Shaping a minibinder against a Vibrio acetyltransferase

The target is an acetyltransferase from Vibrio, or possibly one domain of it, with this sequence: MEVESERLSIRWPEISDAWPLYQGYFSDVAASKFLGRAAHPNPEVTLRSIELWRSFRYDAQADTQVLSVVLKASLQPIGIMVLKREGTVIEIHFGLNRTYSGQGYATEMCRAMANALQASGYHKVWSYAHIEHTASLRVLEKAGFLPARRLRSWMVFPNLSNDKQDCLEMIYQADVIAQ

The binder begins as a helical protein of 65 residues: MTEKEYYKTSRKVFKLLEEIKKNGSNDEKTKEIIKLLAELAKAAKNDPDFKEMIKFLIKLFLKFQ

The predicted pose of the binder on its target:
């Protein structure tokens, strides 16, 4: 699902995205604190990941899409979105280069993607984040997601603990963002 | 060089690198990559982020030869 917003283009990744996404997002150890993955140790890891994610575009059995979030003004990739489909339910996640935080980009991308996915026929568009990841939860709320269930012992965050951690389920409600 | 021109030039380099990896190199591709890398290097001057990106591109070019 490729989507346009006011300032952003959300598109299938290109291999030229490898360096800016590595430098600005995937190598950032501090930003990995609430992620289910380790930071990328070198740009070759990011390049291989992008090659894999590009292949999902042409795989009819793939249930996952990993998309580049690109700033229209500069053509710079500044983040990613992950879509995981299960039937008519779709789960979304996002990541943003921290130097672009505080400018409404994360809210803009989540709102634009969630609205497009709902309009395309998904009956549930949802996300989750670590229960203490207040920044991510606030972005999702601003984008029109409402908290639903506490997901107890949901997953491991390797930069926090070896024990499974609680997450908060967030469900998109289009009526909320009309305000 | 504007940021937009920078990212456009970078995309050309990566496109040529893809072609070299898939189909092999030749003198035209090698000359064009060297030209584009020189343009990026000139624009980067003393910017350490651009210098690191150019090092990565050179490494890929040498690997795919």
């Amino acid at each position: 699902m490729e989507v346009e917003s006011e300032r952003l283009s959300i598109r299938w990744p290109e291999i030229s995205d490898a360096w800016p996404l590595y430098q600005g997002y995937f190598s950032d150890v501090a930003a990995s604190k609430f992620l289910g993955r380790a930071a990328h140790p070198n740009p070759e890891v990011t390049l291989r990941s992008i090659e894999l994610w590009r292949s999902f575009r042409y795989d009819a059995q793939a249930d996952t899409q990993v998309l580049s979030v690109v700033l229209k003004a500069s053509l710079q990739p500044i983040g990613i979105m992950v879509l995981k489909r299960e039937g008519t339910v779709i789960e979304i996640h996002f990541g943003l280069n921290r130097t672009y935080s505080g400018q409404g980009y994360a809210t803009e991308m989540c709102r634009a993607m969630a609205n497009a996915l709902q309009a395309s026929g998904y009956h549930k568009v949802w996300s989750y984040a670590h229960i203490e990841h207040t920044a991510s939860l606030r972005v999702l709320e601003k984008a029109g997601f409402l908290p639903a269930r506490r997901l107890r012992s949901w997953m491991v965050f390797p930069n926090l603990s070896n024990d499974k951690q609680d997450c908060l389920e967030m469900i998109y409600q289009a009526d909320v963002i009309a305000q | 060089m504007t940021e937009k021109e920078y990212y456009k030039t970078s995309r050309k380099v990566f496109k040529l690198l893809e072609e070299i990896k898939k189909n092999g190199s030749n003198d035209e591709k090698t000359k064009e990559i060297i030209k584009l890398l020189a343009e990026l290097a000139k624009a980067a001057k003393n910017d350490p982020d651009f210098k690191e990106m150019i090092k990565f591109l050179i490494k890929l070019f040498l690997k795919f030869q």

The site on the target includes a helical stretch from Ile15 to Gln23, another from Pro43 to Arg54, and a loop around Leu75. The binder meets it with its first and third helices.

Nothing here is measured: all structures and outcomes are computed predictions. Each step alters the working design, meaning the best so far, and is compared with it.

Step 1. What happens on changing the binder's phenylalanine 14 to valine, in the first helix?

Result: The substitution is predicted to be deleterious and is dropped. Phe14 rests against target Ile15 and Ser16, and with valine the binder cannot be placed reliably. The smaller side chain may give too little contact in this sequence context.

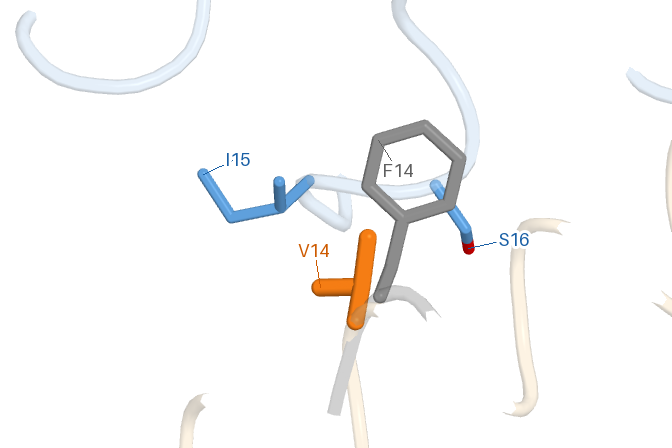
Phenylalanine 14 to valine, with the old side chain in gray, the new one in orange, and target Ile15 and Ser16 in blue. Only one of the repeated predictions is pictured each time, with dashes for its possible hydrogen bonds; only those that persist from model to model count as bonds in the text.

Step 2. What about phenylalanine 14 to isoleucine, together with phenylalanine 56 to leucine in the third helix?

Result: The pair underperforms in silico. Phe56 lies against target Trp19, Pro43 and Glu44, while the variant's position is uncertain. Losing aromatic surface from both helices is a plausible cause, but their shares cannot be separated.

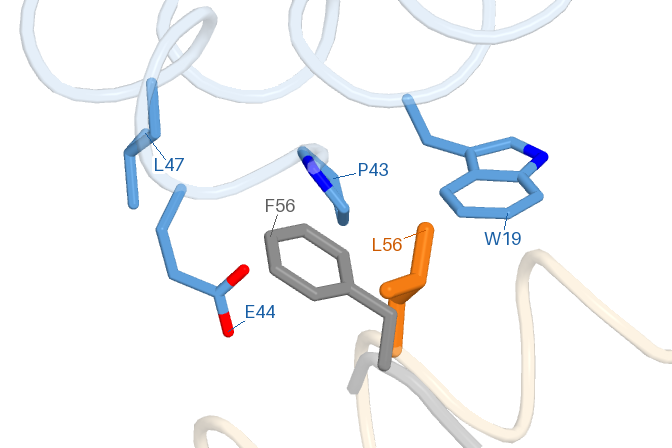
Phenylalanine 56 to leucine, laid onto the earlier design's pose, with target Trp19, Pro43, Glu44 and Leu47.

Step 3. How does phenylalanine 14 to leucine fare with phenylalanine 56 to valine?

Result: This variant is predicted to bind worse, so the starting sequence stays. No dependable arrangement replaces the contacts of the two rings. Smaller aliphatic groups may again fill the space poorly, although they remain hydrophobic.

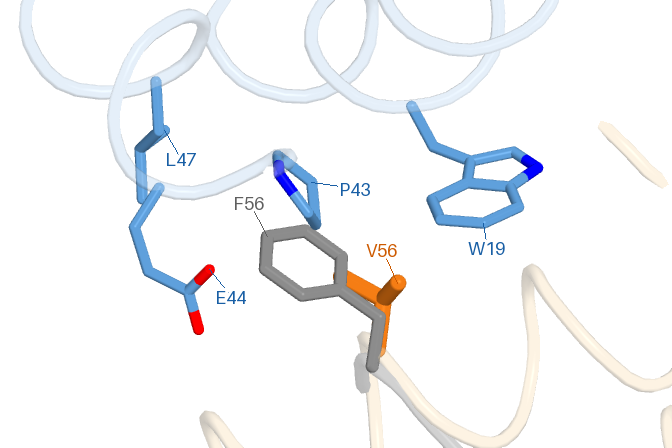
Phenylalanine 56 to valine, overlaid on the earlier design's pose, with target Trp19, Pro43, Glu44 and Leu47.

Step 4. What follows from changing glutamate 52 to lysine, in the third helix?

Result: It is a predicted loss, and glutamate remains. Glu52 sits against target Trp19, whereas the lysine variant has no clear placement. Glu52 has no salt bridge to the target to lose, so the contacts do not explain the cost of reversing its charge.

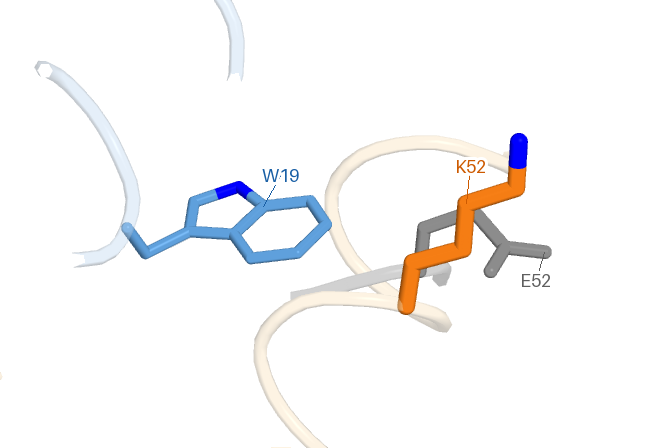
Glutamate 52 to lysine, beside target Trp19.

Step 5. What does phenylalanine 14 to valine do when joined by methionine 53 to histidine, in the third helix?

Result: The combination is predicted to be beneficial and becomes the working design. Val14 keeps the contacts with target Ile15 and Ser16, and His53 lies against target Trp19 as methionine did. Elsewhere, binder Lys8 eases away from target Leu75, binder Phe56 leaves target Glu44, and binder Lys21 loses its salt bridge to target Glu51.

Since valine alone underperforms, histidine appears to make the difference here, perhaps by setting a polar ring against the tryptophan. Histidine is not tested with Phe14, so whether valine adds anything is unknown.

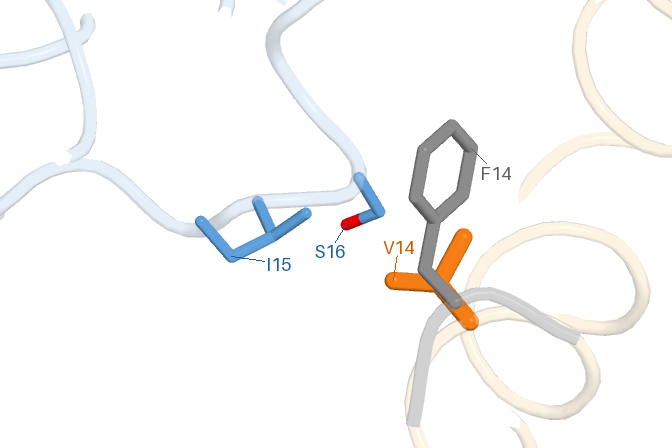
Phenylalanine 14 to valine, beside target Ile15 and Ser16.

Step 6. How does the design respond to arginine 11 to histidine, in the first helix?

Result: The predicted loss is large, and arginine stays. Binder Arg11 forms a salt bridge with target Glu14 and touches Ser16, despite lying near the target's own Arg11. With histidine, the modelled complex is unreliable. A shorter, mostly uncharged side chain probably cannot sustain that bridge.

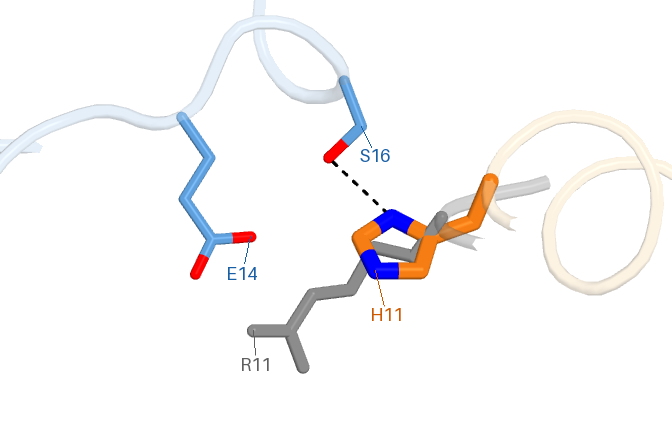
Arginine 11 to histidine, near target Glu14 and Ser16.

Step 7. What of arginine 11 to lysine with glutamate 18 to leucine, both in the first helix?

Result: The pair is predicted to be very harmful and is set aside. Glu18 touches target Ile15 and forms a salt bridge with Arg54, which leucine cannot do. Lysine keeps the charge at position 11 but lacks arginine's broad hydrogen-bonding tip. Either substitution, or both, could explain why the binder finds no settled position.

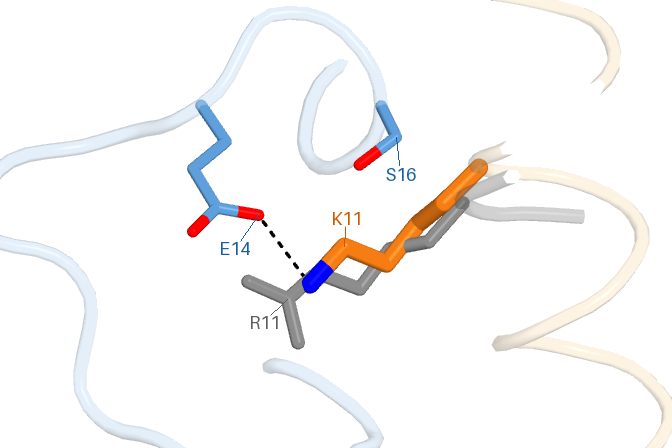
Arginine 11 to lysine, near target Glu14 and Ser16.

Step 8. What is the effect of lysine 4 to glycine, early in the first helix?

Result: The variant is predicted to bind worse and is discarded. Lys4 lies along target Ser74 and Leu75, and without it the docking is uncertain. Glycine removes the side chain and may also loosen the helix.

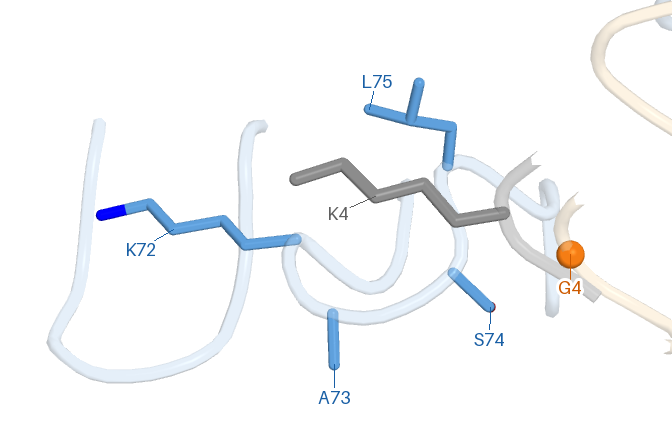
Lysine 4 to glycine, with target Lys72, Ala73, Ser74 and Leu75.

Step 9. What happens with glutamate 18 to aspartate?

Result: This is predicted to be strongly deleterious, so glutamate is retained. Glu18 reaches target Ile15 and Arg54, but the aspartate variant cannot be positioned with confidence. The charge is the same and the chain is one carbon shorter, which suggests that reach matters for this salt bridge.

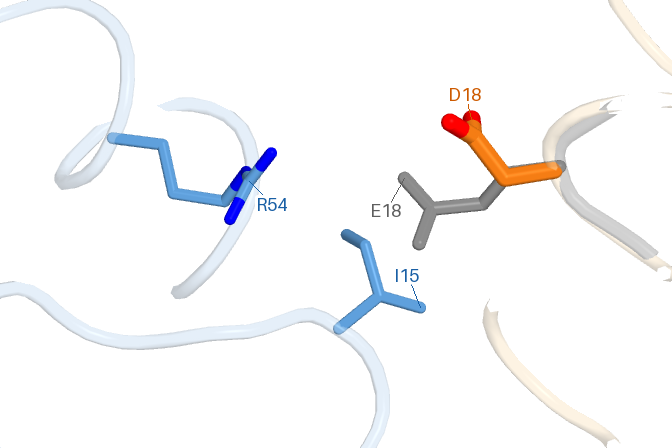
Glutamate 18 to aspartate, laid onto the earlier design's pose, with target Ile15 and Arg54.

Step 10. How does histidine 53 to glutamate compare?

Result: It underperforms in silico by a wide margin, and histidine stays. The contact with target Trp19 gives way to an ill-defined complex. A carboxylate is costly to take out of water and probably suits this aromatic surface less than histidine or methionine does.

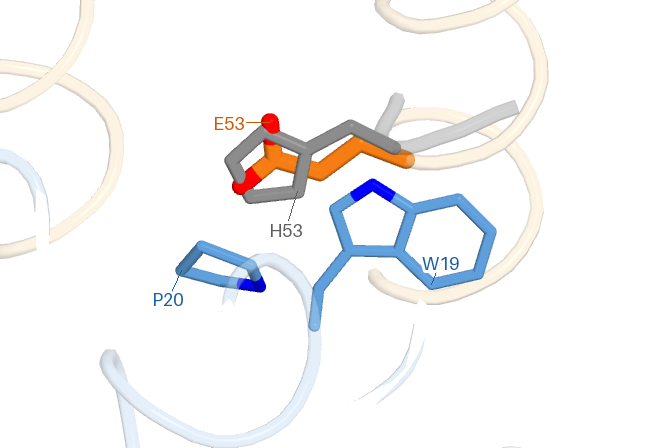
Histidine 53 to glutamate, beside target Trp19 and Pro20.

Step 11. What comes of glutamate 3 to lysine, at the start of the first helix?

Result: This is a predicted gain and is carried forward. Glu3 only grazes target Ser74, while Lys3 brushes Ser74, Gln76 and Tyr100. The longer chain may reach these polar loop residues more easily, though such faint contacts explain little.

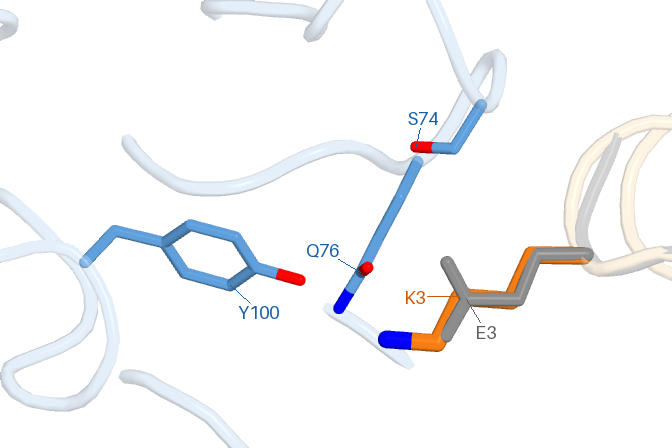
Glutamate 3 to lysine, with target Ser74, Gln76 and Tyr100.

Step 12. What does phenylalanine 56 to tryptophan do?

Result: The variant is predicted to bind better and becomes the working design. Trp56 keeps the contacts with target Trp19 and Pro43 and adds Ala18, while binder Lys63 gains a salt bridge to target Glu44. The larger ring probably covers this patch more fully. That fits steps 2 and 3, although both also alter position 14.

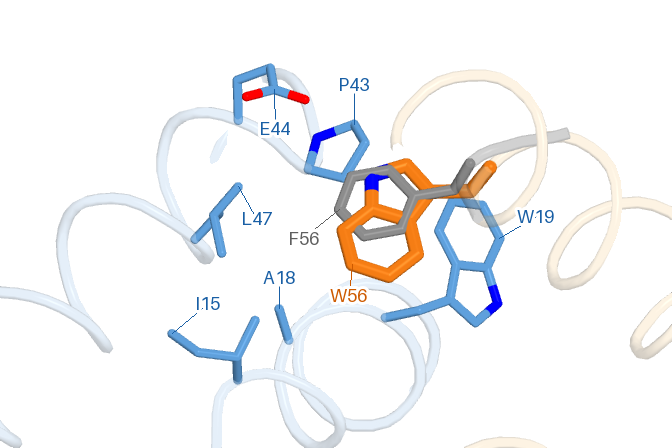
Phenylalanine 56 to tryptophan, among target Ile15, Ala18, Trp19, Pro43, Glu44 and Leu47.

Step 13. And leucine 62 to lysine, late in the third helix?

Result: The substitution is predicted to be helpful and is kept. Neither side chain makes a lasting contact with the target, so the contacts offer no explanation.

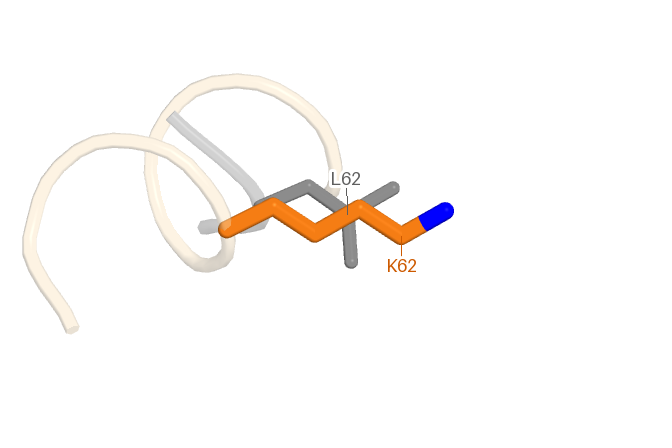
Leucine 62 to lysine, with no target residue near enough to draw.

Step 14. How does lysine 15 to histidine, in the first helix, affect the design?

Result: It is predicted to be neutral, and lysine stays. Lys15 only skims target Glu14, whereas histidine forms a hydrogen bond to it. That bond may merely offset the loss of a positive charge near the glutamate.

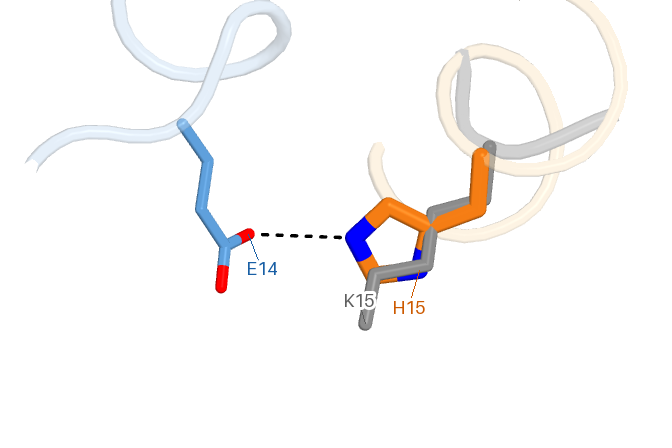
Lysine 15 to histidine, beside target Glu14.

Step 15. What if lysine 8 to glutamine, also in the first helix, accompanies lysine 15 to histidine?

Result: The pair is predicted to be harmless but offers no gain, and is not adopted. Gln8 sits more closely against target Leu75 than lysine does, while His15 here only brushes target Glu14. A closer contact need not mean a better design.

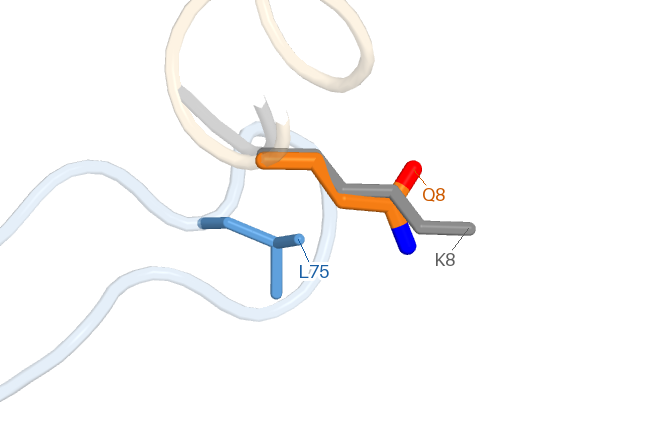
Lysine 8 to glutamine, beside target Leu75.

Step 16. What about lysine 8 to aspartate with histidine 53 to isoleucine?

Result: The variant is predicted to bind far worse and is dropped. Lys8 lightly touches target Leu75 and His53 rests on target Trp19, but the variant has no trustworthy placement. Losing the ring may be costly, as step 10 suggests, yet aspartate also favors helices poorly, and neither substitution is tested alone.

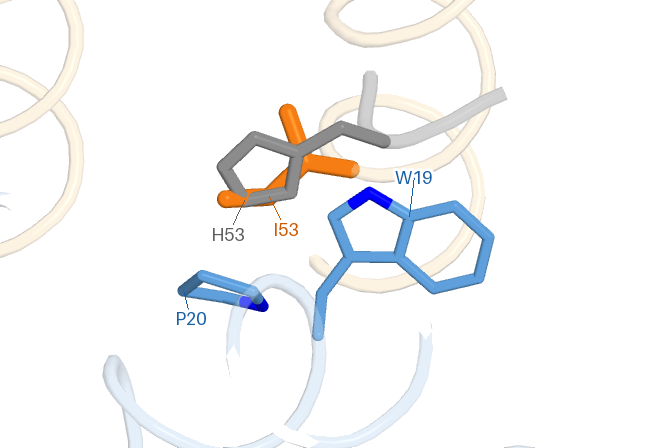
Histidine 53 to isoleucine, beside target Trp19 and Pro20.

The best design overall comes from step 13 and carries Lys3, Val14, His53, Trp56 and Lys62. It far outperforms the start in silico, and its interface is predicted with confidence.

Its sequence is: MTKKEYYKTSRKVVKLLEEIKKNGSNDEKTKEIIKLLAELAKAAKNDPDFKEHIKWLIKLFKKFQ

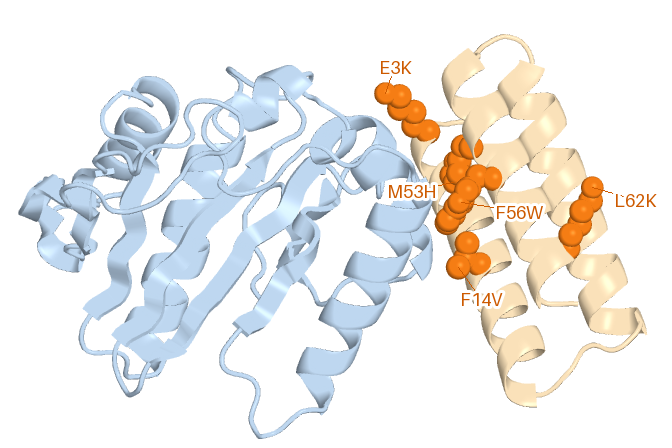
The whole final complex, with the target in pale blue, the binder in pale orange, and side chains that differ from the start as orange spheres.

What does this target want from a binder? Around target Trp19, the predictions favor rings on the third helix: histidine at 53 and tryptophan at 56, which in the final model also hydrogen-bonds to target Glu44. Glutamate is preferred to lysine at 52. Binder Asp49 hydrogen-bonds to target Gln23, and binder Tyr7 lies against target Pro20, Leu75 and Gln76, though neither is varied.

On the first helix, the predictions favor long charged side chains, with Arg11 reaching target Glu14, Glu18 reaching target Arg54, and Lys4 lying along the target's Leu75 loop. Valine serves at 14 when His53 is present. Lysine is favored at 3 and 62 despite little or no contact, and positions 8 and 15 tolerate glutamine and histidine respectively. The predictions argue against shortening the salt-bridging residues, placing glycine at 4 or an acid at 53, and shrinking positions 14 and 56 together.